The target is UPF0178 protein B5E75_13280, from Bacillota.

Target sequence: MRILVDGDATPYKDEIYSLTKTYHIEMHVYVDYAHILKDVPYQVIECDIGHDSVDLFLLSHLQKQDILITQDYGLAALALGKGAYILHISGMEITSQNIDELLLRRYIGAHQRKSGKHIKGPSKQTQEDKQYFLAQLENLLKKLNR

Starting minibinder sequence: MPGELSEEDIEEIREQYRQAREIAARVMEKYRERNPNPTPEEERELEEFLFEFLPIRLIYRLLNALQRQ

This is the structural model for those sequences.
């Protein structure tokens, strides 16, 4: 069982790594340019096929019961088909029961920005957000305990 | 990496394509439930978003390249 992280911009990587040490789980971070993540204790996997292909490259290596950490609902939707567990950075588990609504909400948000309507930018990351995410990740790891 | 793809790897990419198309169809249906009588333009905009976001076009191009050997 492994934890796969989608992209170098994903927050909390050091805290995720600390959890993986506790549970003796491999951690792999998939990026389009590995130079960005130097001297880190986890494995960095660079995709040489180009930016648009990182998701497909990650999916081709994804195994059943892997845990995917991502902000990308499109990648999450495809990863569900491979039997992966998906945890969004917010701490929300993405499942076959909620993915369709999440995709639609993503479109509505993008459509509103294109129409020029005022939409709040990304929320400032808080300590409470981090603690909630890490608690949710640990709960998932305990549920999958072997 | 592409030069070492097995038959199983290629079939998995085909399955990803089928799943992406199915997911897009489900999201379109959910959109229509929420937005009765959408214009053809509104439906096309969502479909184009889903095809790009689920990278259906990228998957399709990759499959075509693999079939040419």
């Amino acid at each position: 069982m492994r934890i796969l992280v989608d992209g170098d911009a994903t927050p909390y990587k050091d805290e995720i790594y600390s959890l993986t040490k506790t549970y003796h789980i491999e951690m792999h971070v998939y990026v389009d340019y590995a130079h960005i993540l130097k001297d880190v204790p986890y494995q960095v996997i660079e995709c040489d096929i180009g930016h648009d292909s990182v998701d497909l490259f990650l999916l081709s290596h994804l195994q059943k019961q892997d845990i995917l950490i991502t902000q990308d609902y499109g990648l999450a939707a495809l990863a569900l088909g491979k039997g992966a567990y998906i945890l969004h950075i917010s701490g929300m588990e993405i499942t076959s029961q909620n993915i369709d609504e999440l995709l639609l909400r993503r479109y509505i948000g993008a459509h509103q920005r294109k129409s020029g309507k005022h939409i709040k930018g990304p929320s400032k990351q808080t300590q409470e957000d981090k603690q909630y995410f890490l608690a949710q990740l640990e709960n998932l790891l305990k549920k999958l305990n072997r | 990496m592409p030069g070492e793809l097995s038959e199983e790897d290629i079939e998995e990419i085909r399955e990803q394509y089928r799943q992406a198309r199915e997911i897009a169809a489900r999201v379109m249906e959910k959109y229509r439930e929420r937005n009765p009588n959408p214009t053809p333009e509104e439906e096309r905009e969502l479909e184009e978003f889903l095809f790009e976001f689920l990278p259906i076009r990228l998957i399709y191009r990759l499959l075509n390249a693999l079939q040419r050997q």

All structures and binding effects described here are computed predictions, not experimental measurements.

The first trial changes R to N at position 26, in the binder's first helix. The arginine lies against target D100 and forms a salt bridge with it. Predicted affinity is lower, so the starting design is kept. N26 hardly reaches D100, which suggests that a short, neutral amide lacks the length and charge to engage this aspartate.

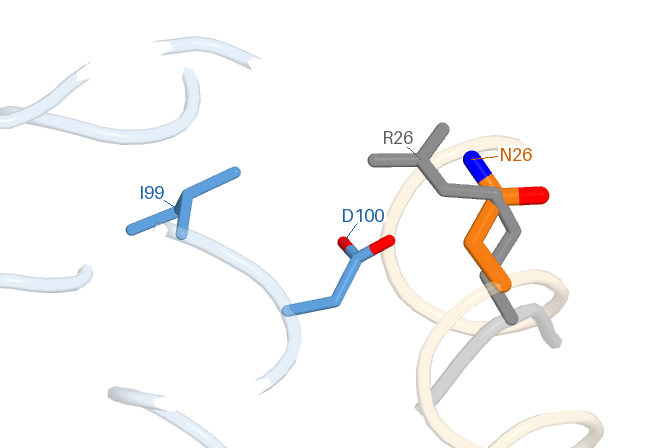
R to N at position 26 beside target I99 and D100, with the old side chain in gray, the new one in orange and target residues in blue. These views use one predicted model apiece and draw its polar contacts as dashes; some don't hold up in repeat predictions, and the text doesn't count them.

Trial 2 combines I to F at position 23, L to M at position 46 and F to L at position 53. Binder I23 touches target A77, L46 touches target Y107, and F53 sits against target Y73, G74, L103 and R106. The modelled interaction gets far weaker, and the set is dropped. The variant has no reliable placement on the target, so contacts cannot show which mutation is responsible.

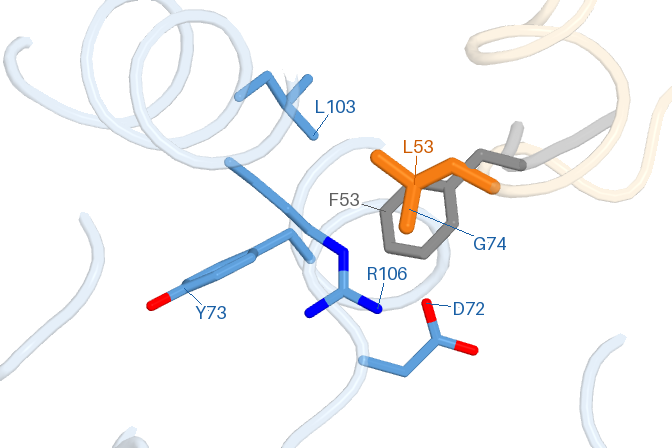
F to L at position 53, with target D72, Y73, G74, L103 and R106.

Trial 3 changes L to G at position 46, where the binder's second helix meets target Y107. This mutation is expected to hurt and is not kept. G46 only grazes Y107. Binder M28 and Y31 now touch that ring, while binder K30 trades its packing against target E101 and L104 for a salt bridge with target D100. Glycine probably leaves a gap that these adjustments cannot make up for, and it may also loosen the helix.

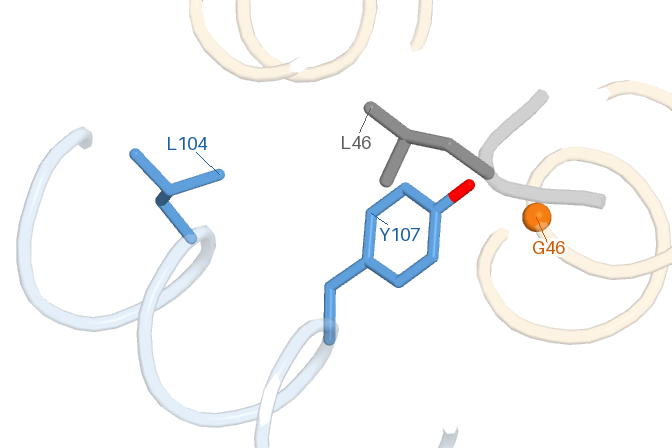
L to G at position 46, with target L104 and Y107.

In trial 4 the mutation is Y to F at position 31, a first-helix residue resting on target L104. The prediction is essentially unchanged, and tyrosine stays. F31 keeps the same contact, so the aromatic ring appears to matter more than the hydroxyl.

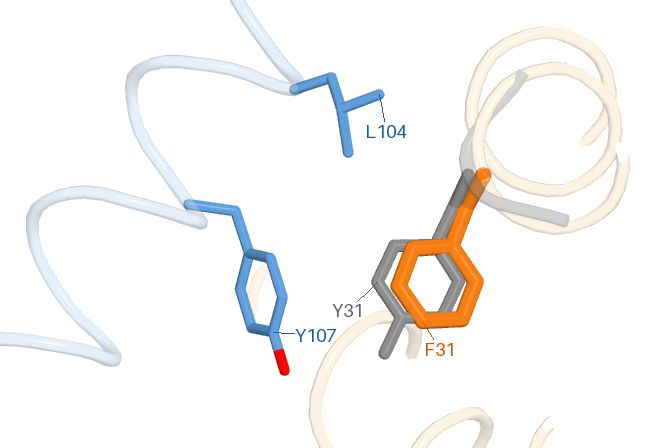
Y to F at position 31, with target L104 and Y107.

Trial 5 makes three mutations: E to Y at position 12, R to D at position 34 and E to M at position 45. Binder E12 forms a salt bridge with target K82, R34 pairs with target E101 and touches L104, and E45 only brushes target Y107 and H111. The variant comes out far behind in the prediction and is discarded. No dependable complex emerges. Removing the salt bridges and placing an acid near target E101 could be costly, but the effects cannot be separated.

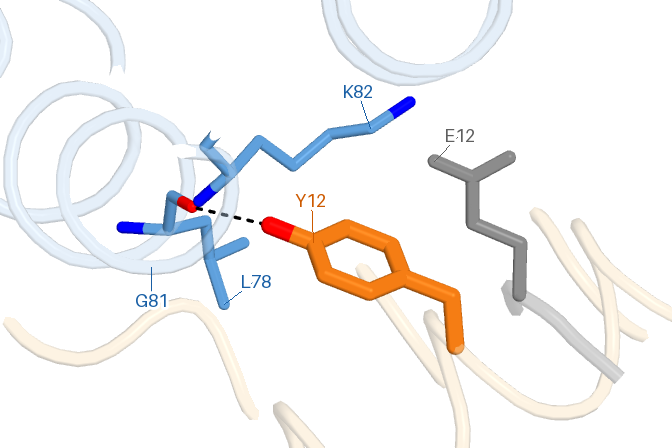
E to Y at position 12, with target L78, G81 and K82.

Trial 6 changes Y to T at position 31, replacing the ring that lies on target L104. Predicted affinity is much lower, and the starting design remains the best design so far. The variant cannot be placed with confidence. Since phenylalanine is tolerated here, a likely explanation is that threonine is too small to cover the leucine, and its branching near the backbone also suits a helix poorly.

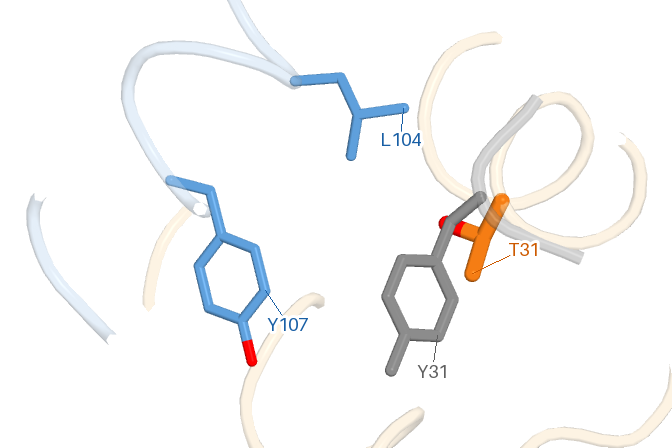
Y to T at position 31, with target L104 and Y107.

Trial 7 tests R to Q at position 34, in the first helix, where arginine bridges to target E101 and leans on L104. The predicted effect is neutral, so arginine is retained. Q34 makes a hydrogen bond to E101, and elsewhere binder L58 loses its contact with target D52. A neutral polar partner for E101 seems able to stand in for the charged one.

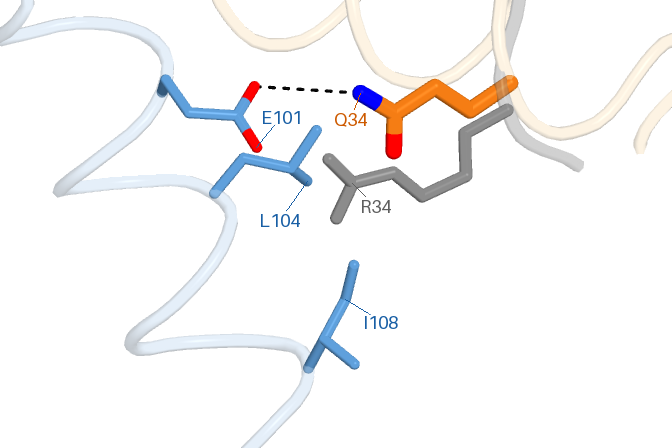
R to Q at position 34, with target E101, L104 and I108.

Trial 8 changes V to W at position 27. This first-helix valine nestles among target D100, L103 and L104. The modelled interaction gets weaker, and the mutation is set aside. W27 still touches the leucines but leaves D100, and binder K30 and Y31 both lose their packing against L104. The bulky indole probably crowds its neighbors away from the target.

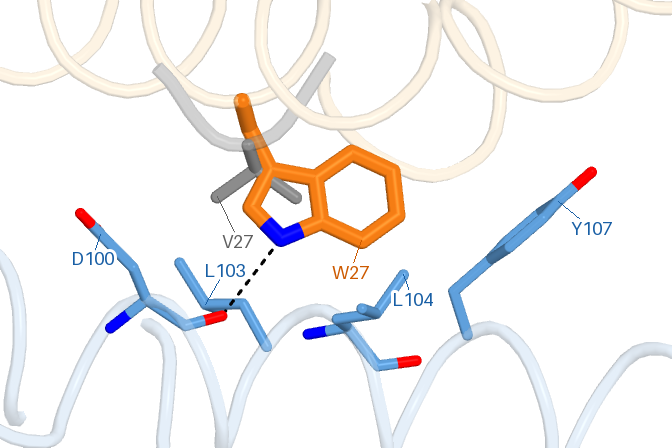
V to W at position 27, with target D100, L103, L104 and Y107.

Trial 9 changes V to S at position 27, at the same site among target D100, L103 and L104. The predicted effect is negative, so valine stays. S27 forms a hydrogen bond to the backbone of D100 but gives up the nonpolar packing. Other contacts rearrange, with binder I23 gaining target I99 and binder Q16 losing target L59. Together with the tryptophan result, this suggests that the site prefers a compact hydrophobic side chain.

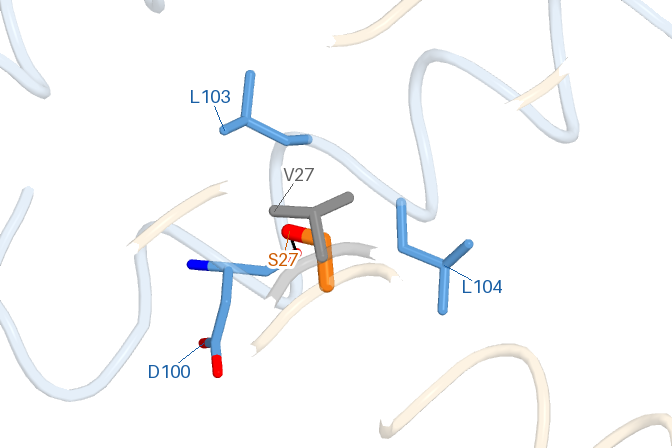
V to S at position 27, with target D100, L103 and L104.

Trial 10 combines E to N at position 12, L to A at position 46 and L to Q at position 54. The original residues contact target K82, Y107 and G74, respectively. This variant falls behind in the prediction and is not carried forward. The binder shifts on the target, leaving N12 just grazing target S60 and neither A46 nor Q54 in steady contact. The lost salt bridge and lost packing may both contribute.

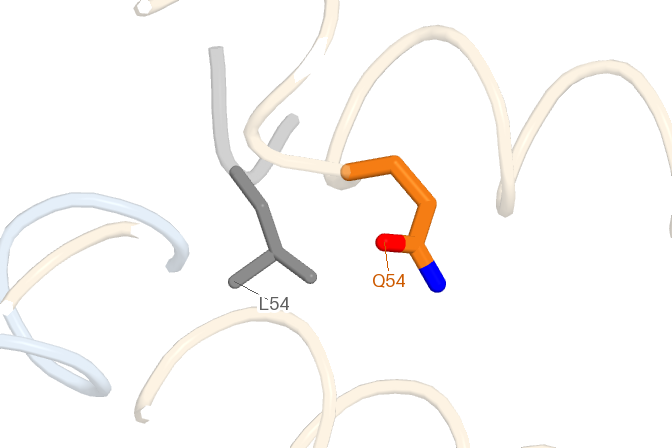
L to Q at position 54, with the old binder laid onto the new pose and no target residue near enough to draw.

Trial 11 changes F to Q at position 53, in the second helix. The phenylalanine lies against target Y73, G74, L103 and R106. Predicted affinity is higher, and this variant becomes the best design so far. In place of the ring's packing, Q53 makes a hydrogen bond to R106. A flexible polar side chain may suit the surroundings of this charged residue better than a nonpolar one, even though it touches less of the target.

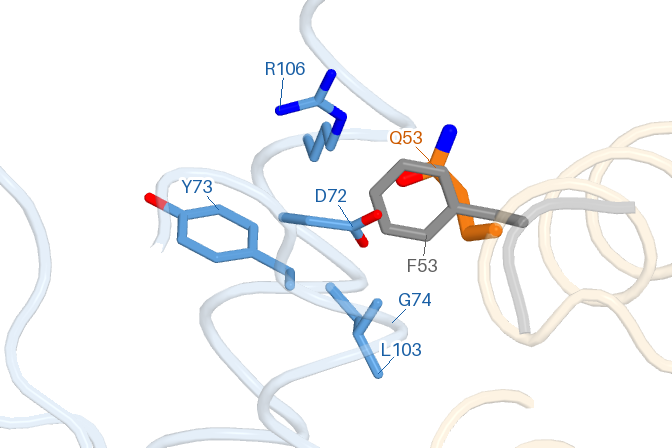
F to Q at position 53, with target D72, Y73, G74, L103 and R106.

With Q53 in place, trial 12 changes L to R at position 58, in the third helix. In this design the leucine touches target D52 and L56. The modelled interaction gets stronger, and R58 is carried forward. It forms a salt bridge with target D55, so the likely benefit is a positive charge beside an acidic patch. The hydrogen bond from binder Q53 to target R106 disappears, suggesting that this particular bond is dispensable.

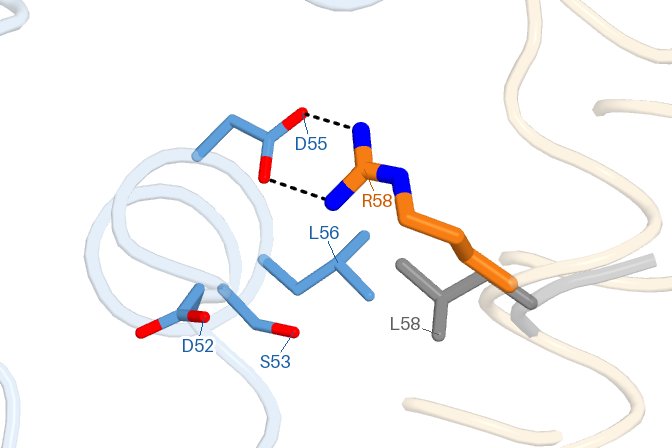
L to R at position 58, with target D52, S53, D55 and L56.

Trial 13 adds L to I at position 46, F to W at position 49 and P to A at position 55. Binder L46 touches target Y107, and F49, on the same helix, touches target R106 and Y107. P55, in a binder loop, only skims target D55, L56 and L78. The combination comes out ahead in the prediction, and all three mutations are kept. I46 holds on to Y107, while W49 retains the old ring's contacts and also reaches target L103. A55 makes little contact, and binder I59 loses its packing against target L56. The broader ring may cover the target helix better, and replacing proline may relax the loop, but no single mutation can be credited.

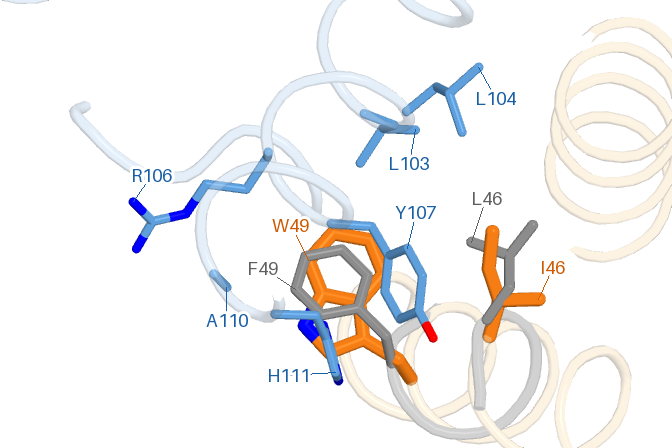
F to W at position 49 and L to I at position 46, with target L103, L104, R106, Y107, A110 and H111.

Trial 14 applies Y to F at position 31 to this updated design, in which the tyrosine still rests on target L104. Predicted affinity is about the same, and the mutation is not adopted. F31 preserves the contact, and binder I59 regains its packing against target L56. Once again the hydroxyl seems to contribute little.

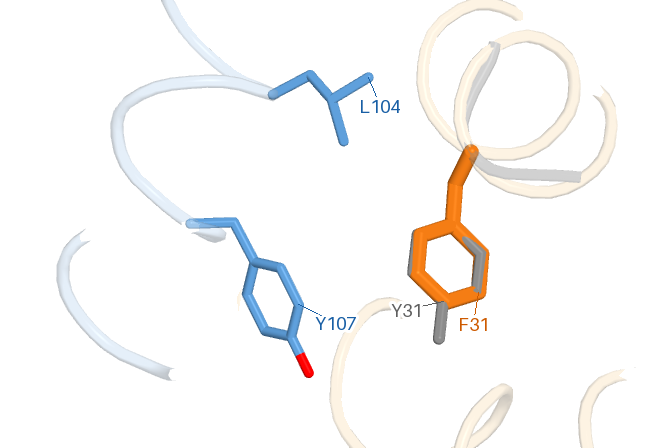
Y to F at position 31, with target L104 and Y107.

Trial 15 combines E to R at position 12, Y to F at position 31 and L to R at position 62. Binder E12 pairs with target K82, Y31 touches target L104, and L62, in the third helix, has no steady partner. The variant comes out level in the prediction, leaving the best design so far unchanged. R12 puts a positive charge near K82, F31 stays on L104, R62 brushes target S60, and binder A55 settles against target L56. The contacts do not explain why trading a salt bridge for like charges has no net cost. The bridge may be minor, or the other mutations may compensate.

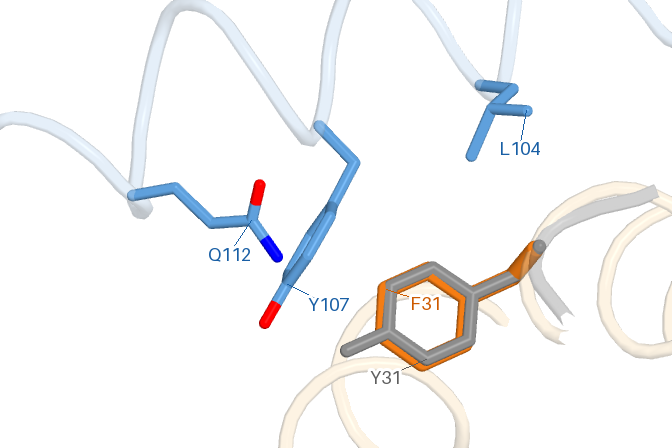
Y to F at position 31, with target L104, Y107 and Q112.

Trial 16 changes E to L at position 45, L to E at position 54 and I to Q at position 59. In the best design so far, E45 lies against target H111 and forms a hydrogen bond with it. Binder L54 lightly touches target G74, A77, L78 and L103, and binder I59 skims target L56 and L78. The predicted effect is strongly negative, and the set is rejected. There is no trustworthy arrangement from which to read new contacts. Possible causes are the loss of the hydrogen bond and the placement of polar groups beside a nonpolar surface.

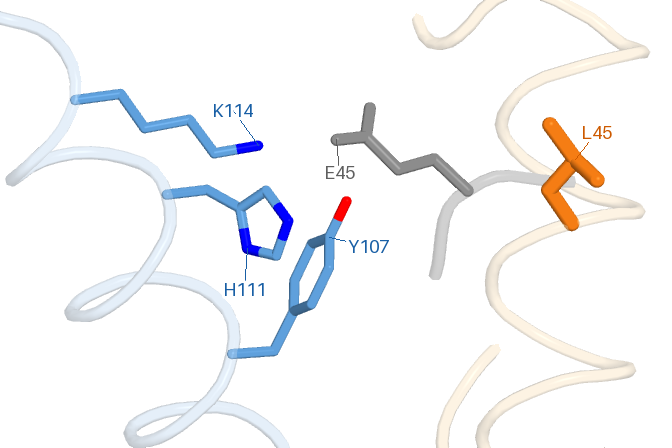
E to L at position 45, with the variant laid onto the earlier design's pose beside target Y107, H111 and K114.

The best design overall comes from trial 13. It carries I46, W49, Q53, A55 and R58, and its predicted affinity is far higher than that of the starting design, with a confidently modelled interface.

Final sequence: MPGELSEEDIEEIREQYRQAREIAARVMEKYRERNPNPTPEEEREIEEWLFEQLAIRRIYRLLNALQRQ

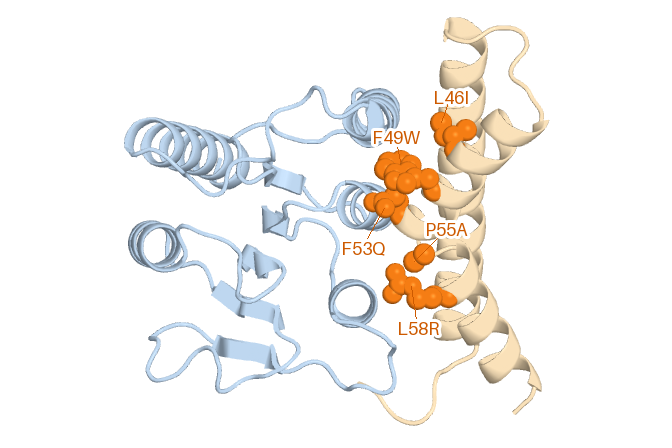
The whole final complex, with the target in pale blue, the binder in pale orange and the side chains that differ from the start as orange spheres.

The predictions favor a binder that covers target L103, L104 and Y107 with well-fitted nonpolar side chains. That means a compact valine at binder position 27, an aromatic ring at 31, leucine or isoleucine at 46 and a large aromatic at 49. The support for I46 and W49 comes only as a set with A55.

Around this patch, the predictions favor polar and charged partners. Arginine at binder position 26 pairs with target D100, and glutamine is preferred to phenylalanine at 53, near target R106. Arginine at 58 bridges to target D55, and in the final model it also forms a hydrogen bond to target S53 and lies against L56. Either arginine or glutamine at 34 serves target E101. Binder E12 and E45 meet target K82 and H111, although no trial isolates their value.

The changes expected to hurt are tryptophan or serine at binder position 27, and the shorter asparagine at 26, threonine at 31 or glycine at 46. Polar replacements at 54 and 59 also warrant caution, though the predictions against them come only from combined mutations.